The surface this binder covers is a patch of helices and loops on a bacterial NADPH-dependent FMN reductase-like domain-containing protein, with hydrophobic side chains set among charged and polar ones. The binder is a 74-residue minibinder that meets it with two helices. Every structure and binding outcome here is predicted, not measured.

Target: MKQKIKILAVIGSASPHSSNLSLVKRLQQLNDEWELSIWEDLSVLPHFDPEQAAGDSPASVLQIRKAVANADGIIISTPEYIFSIPARLKNMLEWCVATTVFEQKPSGIITASASGAKGHSELQLIMQTLGARFTQETCLLIRGVKGKISEDGIIKDPALEEDLQKFSRALQSLIVPAAGTP

Starting binder: SGEEEAYQEQRFALKVEIKYLLIEAITSDYNEEQSAQVKKLHARFLAMRADPNVPLEKLRNLISDLKIFLEENR

The predicted pose of the binder on its target:
């Protein structure tokens, strides 16, 4: 097989050099069959406007919709802010509601924060509403993430490393089923 | 046909409205009982989305129920 699998990773964090970015960079190293592109800065998207969403959408919105549509799989890597997904991530998802770009799209969901359970559940429901394909094995809730990653972005917790490997294999299988798996 | 295409366009538009209302409900700060109601409304949508012949009236009824829920639980 010569073809690379195109993965788009969307980073929900407002912070540069976030733990959420470090996790995606580790996933990039774990699977050499992936061509992984990272959308790091969701603040380039204007505030959601329903009239523009239905009509002439801003160029940055068209760009991210196209990136999602062209990807073989999506990874969302996000913290929890105020018991929810970050506002900039919700804004991106709102711009995509009037499209089909997530329908049947193989997806991985990573919530990595101090806690994150409520935001993680919320994001699963939102992605399901948008029609994305994911399983429990492609959803990963990482509590206390700052204690598990060094200042240099290296995964220092062996259990987290193992969980990332399981997540990577599960997402790979969702995109390209193994022989004997439909 | 133009009549069937107009019908499918209406169905798509109603589904878009439901998705916006559901995302608002999903991201609201609700207690467990209210959250359970959101999950029931969400499951109704998923069942209707799986049916390619879902009547427009069923979609409109779900929109009405979502709007009432959101208003009563502000």
């Amino acid at each position: 097989m010569k073809q690379k699998i195109k993965i788009l990773a969307v980073i929900g964090s407002a912070s540069p050099h976030s733990s959420n970015l470090s996790l995606v960079k580790r996933l990039q190293q774990l699977n050499d069959e992936w061509e992984l592109s990272i959308w790091e800065d969701l603040s380039v998207l204007p505030h959601f406007d329903p009239e523009q969403a239905a009509g002439d959408s801003p160029a940055s919105v068209l760009q991210i919709r196209k990136a999602v549509a062209n990807a073989d799989g999506i990874i969302i890597s996000t913290p929890e802010y105020i018991f929810s997904i970050p506002a900039r991530l919700k804004n991106m998802l709102e711009w995509c509601v009037a499209t089909t770009v997530f329908e049947q799209k193989p997806s991985g969901i990573i919530t990595a924060s101090a806690s994150g359970a409520k935001g993680h559940s919320e994001l699963q429901l939102i992605m399901q509403t948008l029609g994305a394909r994911f399983t429990q094995e492609t959803c990963l809730l990482i509590r206390g993430v700052k204690g598990k990653i060094s200042e240099d972005g290296i995964i220092k917790d062996p259990a987290l490393e193992e969980d990332l490997q399981k997540f990577s294999r599960a997402l790979q299988s969702l995109i390209v089923p193994a022989a004997g798996t439909p | 046909s133009g009549e069937e295409e107009a019908y499918q366009e209406q169905r798509f538009a109603l589904k878009v409205e439901i998705k916006y209302l559901l995302i608002e409900a999903i991201t609201s700060d609700y207690n467990e009982e209210q959250s359970a109601q959101v999950k029931k409304l969400h499951a109704r949508f998923l069942a209707m989305r799986a049916d390619p012949n879902v009547p427009l009236e069923k979609l409109r009824n779900l929109i009405s129920d979502l709007k009432i829920f959101l208003e009563e639980n502000r």

The first helix lies against the target's F48, K90, V97, A98 and the stretch from E122 to T129, while the second meets L125, Q128 and T129. Each variant mutates one binder residue and is compared with the working design, the best so far.

## Position 39

Binder K39, on the second helix, rests against target L125, so what does K39->E do? Predicted binding is reduced. Glutamate makes no lasting contact, and binder R49 loses a hydrogen bond to the backbone of target T129. Lysine's longer hydrocarbon stem probably suits the leucine better.

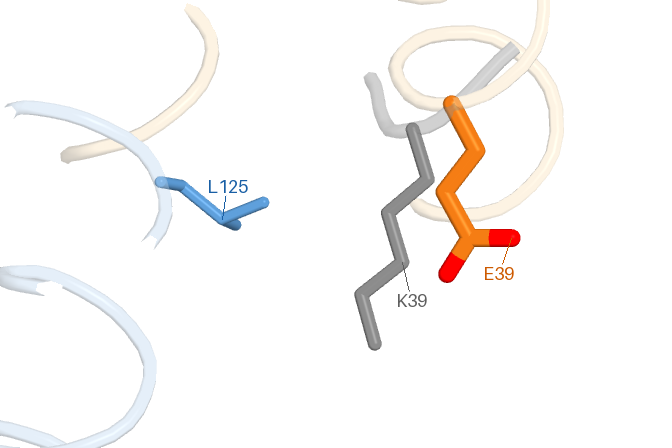
K39->E beside target L125, with the old side chain gray, the new one orange and target residues blue. Dashes in these pictures mark polar contacts in a single prediction; a bond that most other predictions lack is treated as absent in the text.

## Position 35

Can S35->K matter, when this second-helix serine has no stable contact with the target? The modelled interface improves, and the mutation joins the working design. The lysine lies near target K118, a like charge, which does not explain the gain. Binder F12 also comes against target A98, possibly through a small shift in pose.

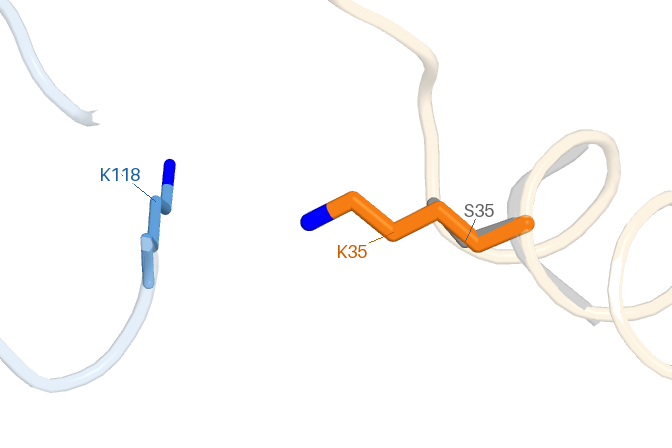
S35->K near target K118.

## Position 19

Binder K19, on the first helix, lies against target V97 and T129 and forms a salt bridge with E103. What follows from K19->E? Predicted binding is sharply reduced, and the binder has no reliable placement. A negative charge facing E103 is a plausible cause, along with the loss of lysine's reach.

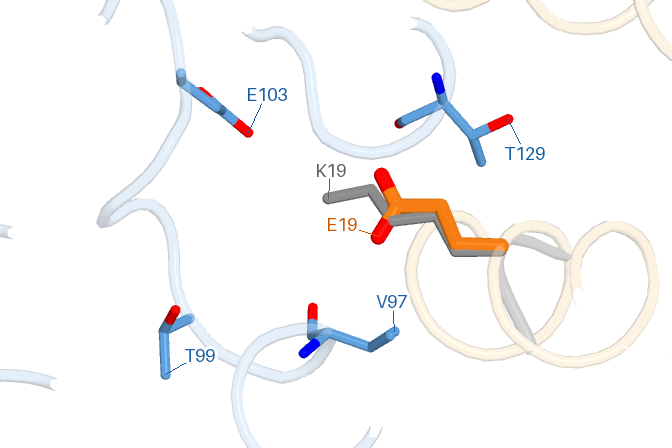
K19->E laid onto the earlier design's pose, with target V97, T99, E103 and T129.

## Position 42

What about H42->Y, where the second-helix histidine touches target Q128 and hydrogen bonds to T129? The modelled interface deteriorates badly. Tyrosine contacts both residues and even adds a hydrogen bond to the T129 backbone. Yet despite some new contacts along the first helix, binder L22, I26 and T27 each lose one. The larger ring may push that helix out of position.

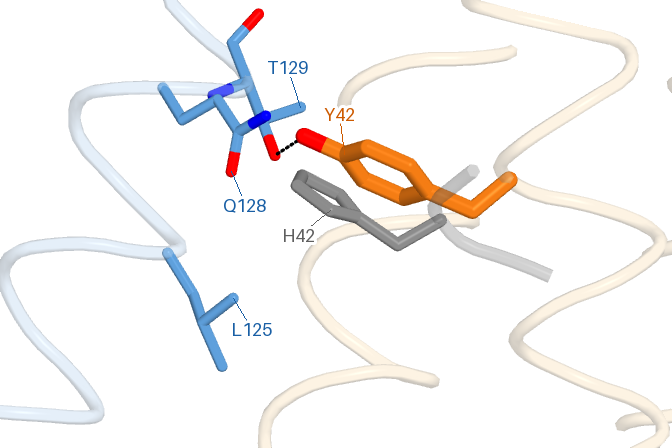
H42->Y with target L125, Q128 and T129.

## Position 27

On the first helix, binder T27 hydrogen bonds to target K90 and sits against both K90 and E122. How does T27->I fare? Predicted binding is reduced. Isoleucine keeps both neighbours but cannot make the hydrogen bond, and binder K19 loses its salt bridge. A hydroxyl seems better suited to these charged surroundings.

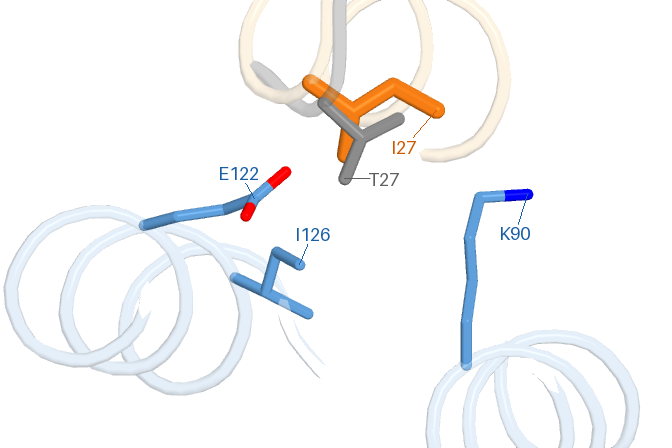
T27->I with target K90, E122 and I126.

## Position 16

Binder V16, also on the first helix, nestles against target A98. What happens with V16->F? There is a large reduction in predicted binding. Phenylalanine still meets A98, but binder F12 loses touch with target T99. The site probably has too little room for a ring.

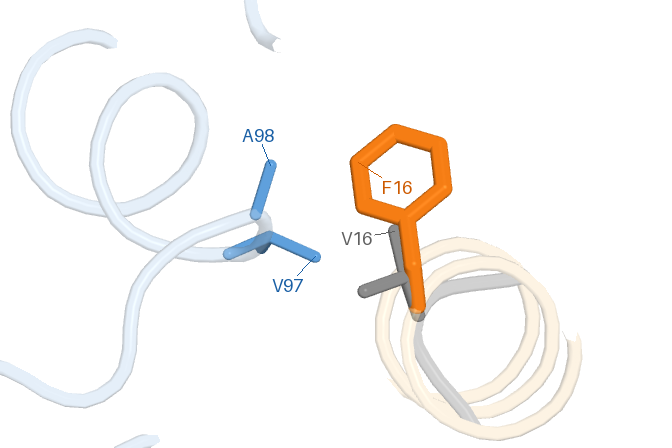
V16->F with target V97 and A98.

## Position 20

What does Y20->F change, taking the hydroxyl from a first-helix ring that lies against target F48 and V97? Predicted binding is essentially unchanged, and the working design keeps tyrosine. Phenylalanine holds the same contacts, so the ring appears to do the work. Nearby, binder K19 trades its salt bridge for a hydrogen bond to the backbone of target T99.

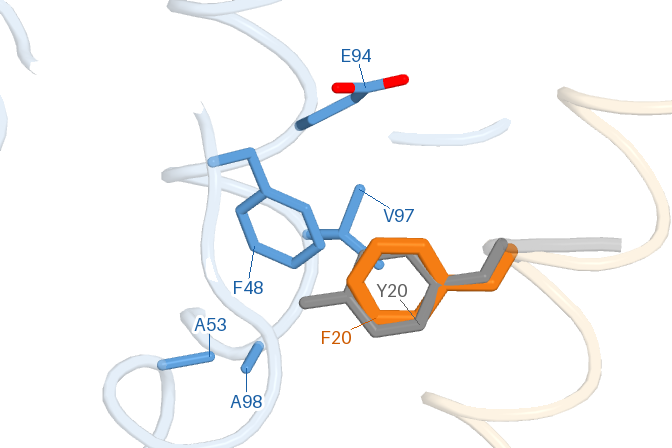
Y20->F with target F48, A53, E94, V97 and A98.

## Position 15

Binder K15 sits on the first helix without any persistent target contact. Does K15->I make a difference? Predicted binding is improved, and the mutation is carried forward alongside S35->K. Isoleucine makes no lasting contact either, so the contacts leave this unexplained; an effect within the binder is possible.

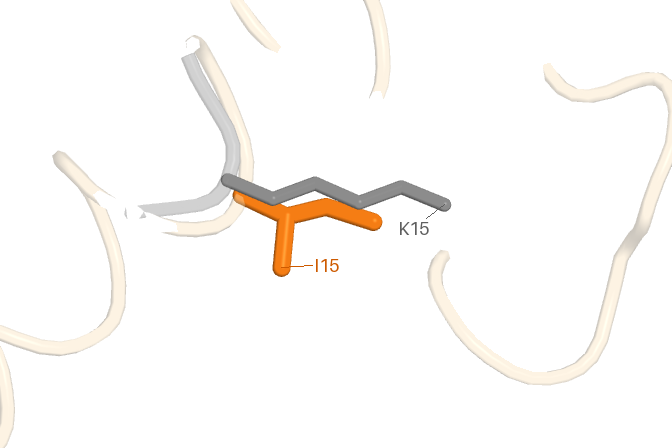
K15->I, with no target residue close enough to be drawn.

## Position 19 beside isoleucine

With I15 in place, binder K19 hydrogen bonds to the backbone of target V97 and touches V97 and T129. How does K19->E behave in this setting? The modelled interface deteriorates severely, again leaving no trustworthy pose. The lysine has no steady salt bridge to lose here, which suggests that its backbone bond and packing matter too. Glutamate cannot donate that bond.

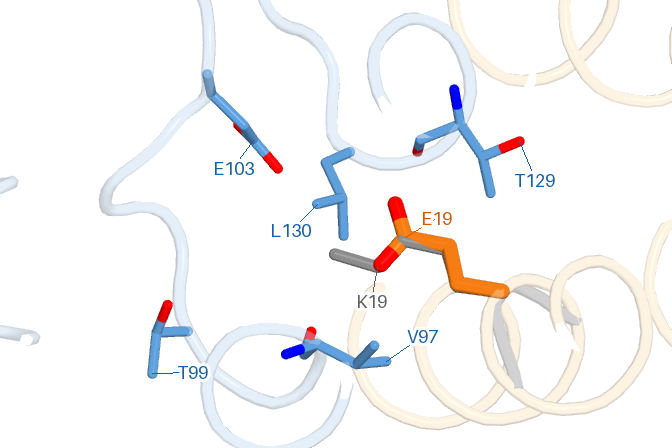
K19->E laid onto the earlier design's pose, with target V97, T99, E103, T129 and L130.

## Position 12

Binder F12, on the first helix, only grazes the target's loop at A98, T99 and T100. What comes of F12->I? Predicted binding is greatly reduced. Isoleucine does not hold on to the loop, and contacts rearrange far away: some form, while binder T27 and H42 each lose a hydrogen bond. The ring's light touch may help orient the whole binder.

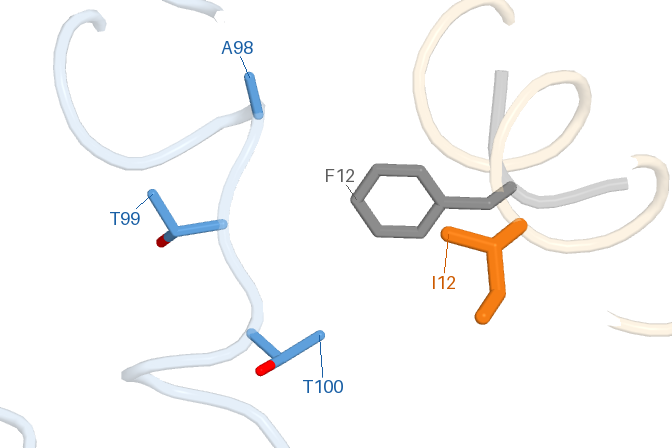
F12->I with target A98, T99 and T100.

## Position 26

From the first helix, binder I26 presses against target E122, L125 and I126. Where does I26->R lead? Predicted binding is steeply reduced, with no dependable pose. Arginine could in principle pair with E122, but a long, charged side chain probably fits poorly against L125 and I126.

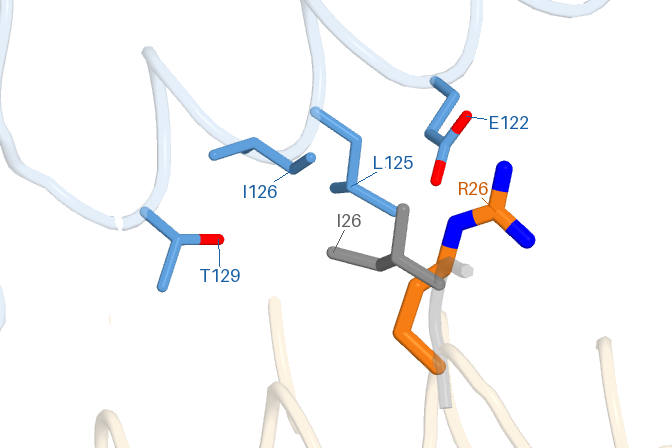
I26->R with target E122, L125, I126 and T129.

## Position 20 with I15 present

Binder Y20 still rests on target F48 and V97, so what does Y20->F do now? Predicted binding stays about level, and tyrosine remains. The ring keeps both partners, although binder I26 loses contact with target I126. The hydroxyl looks dispensable in both backgrounds.

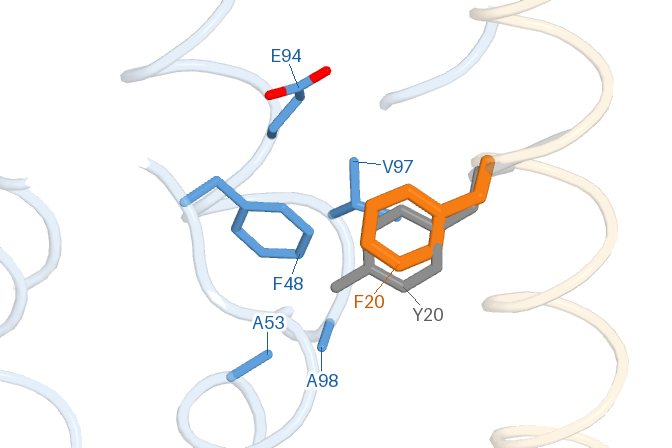
Y20->F with target F48, A53, E94, V97 and A98.

## Position 46

What is the effect of L46->F, where the second-helix leucine leans on target Q128? The modelled interface deteriorates. Phenylalanine finds no stable partner, perhaps because its rigid ring cannot settle where leucine does. A new contact between binder I23 and target T129 does not make up the difference.

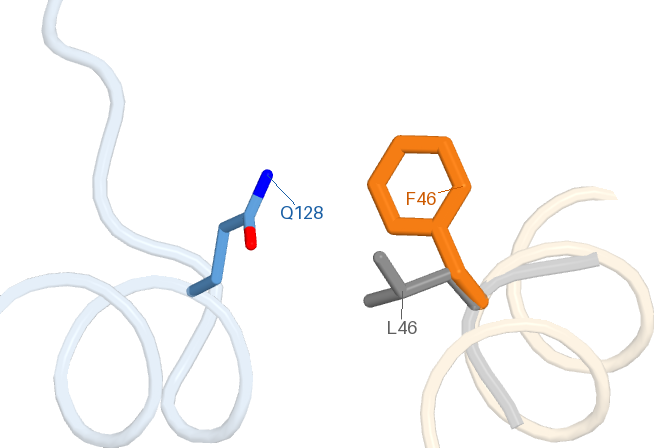
L46->F beside target Q128.

## Position 19 and leucine

How does K19->L compare, replacing the lysine that touches target V97 and T129 and bonds to the V97 backbone? Predicted binding is heavily reduced, and no convincing pose emerges. Leucine is uncharged, so repulsion cannot account for every result here. Both replacements lack lysine's long stem and amino tip, which the site appears to need.

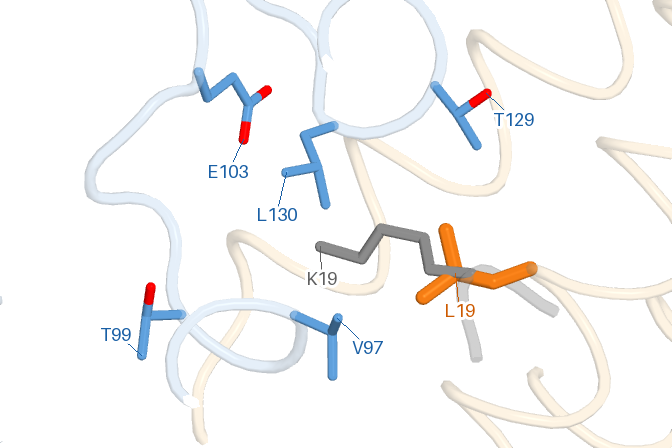
K19->L laid onto the earlier design's pose, with target V97, T99, E103, T129 and L130.

## Position 42 and leucine

Binder H42 now touches target Q128 and hydrogen bonds to T129 and the L125 backbone. What results from H42->L? The modelled interface improves, and the working design takes on the leucine. It gives up the hydrogen bonds but fits against L125, Q128 and T129, while binder T27 gains contact with target I126. Taken with the tyrosine variant, this suggests that a compact fit counts for more here than hydrogen bonding.

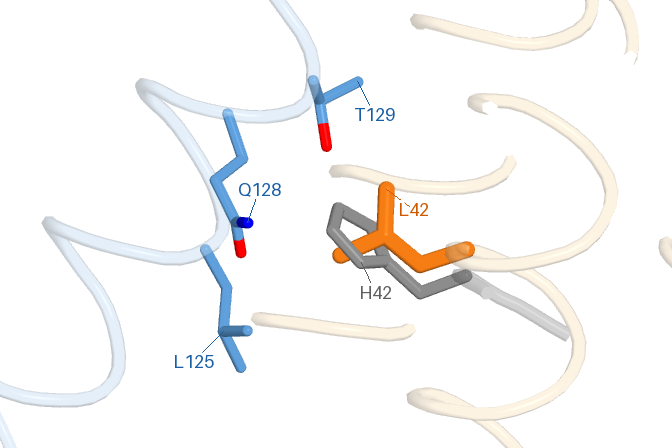
H42->L with target L125, Q128 and T129.

## Position 12 and tyrosine

What does F12->Y do, adding a hydroxyl to the ring that brushes target A98, T99 and T100? Predicted binding is reduced by a wide margin. Tyrosine hydrogen bonds to the A98 backbone, but binder T27 loses its bond to target K90, as it does with F12->I. Either change at position 12 may tilt the helix enough to disturb its other end.

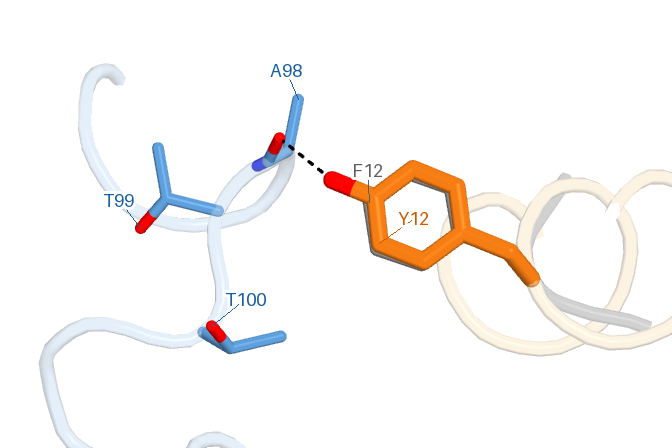
F12->Y with target A98, T99 and T100.

## What this target wants

The best design carries K15->I + S35->K + H42->L, and its predicted binding is greatly improved over the start, with a confidently modelled interface.

Final binder: SGEEEAYQEQRFALIVEIKYLLIEAITSDYNEEQKAQVKKLLARFLAMRADPNVPLEKLRNLISDLKIFLEENR

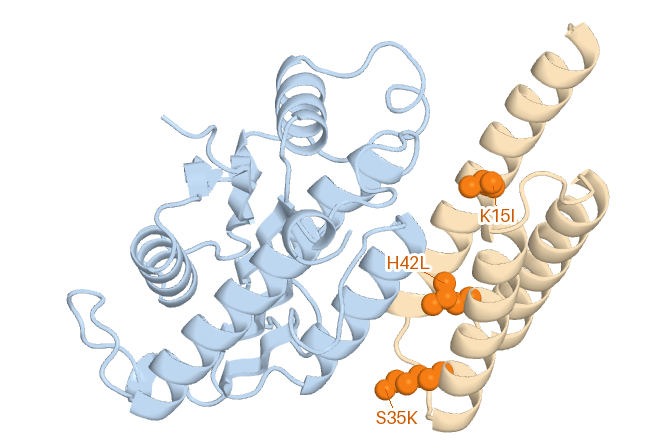
The whole final complex, with the target pale blue, the binder pale orange and the side chains that differ from the start as orange spheres.

The predictions favor a first helix anchored by lysine at 19, which reaches the backbone of target V97 and T99, and by hydrophobic I26 against target L125 and I126. Around these they favor phenylalanine at 12, a small side chain at 16, either aromatic ring tested at 20, and threonine's hydroxyl at 27 for target K90. Binder L22, I23 and R49 also contact the target, but are untested.

On the second helix, they favor leucine at 42 against target L125, Q128 and T129, and keeping K39 and L46, although neither holds a steady contact in the final model. Binder I15 and K35 help for reasons the contacts do not reveal.

The predictions argue against bulky rings at 16, 42 and 46, arginine at 26, glutamate at 39, isoleucine at 27, and either substitution tried at 12 or 19. On this surface, a close fit appears to be worth more than an extra hydrogen bond.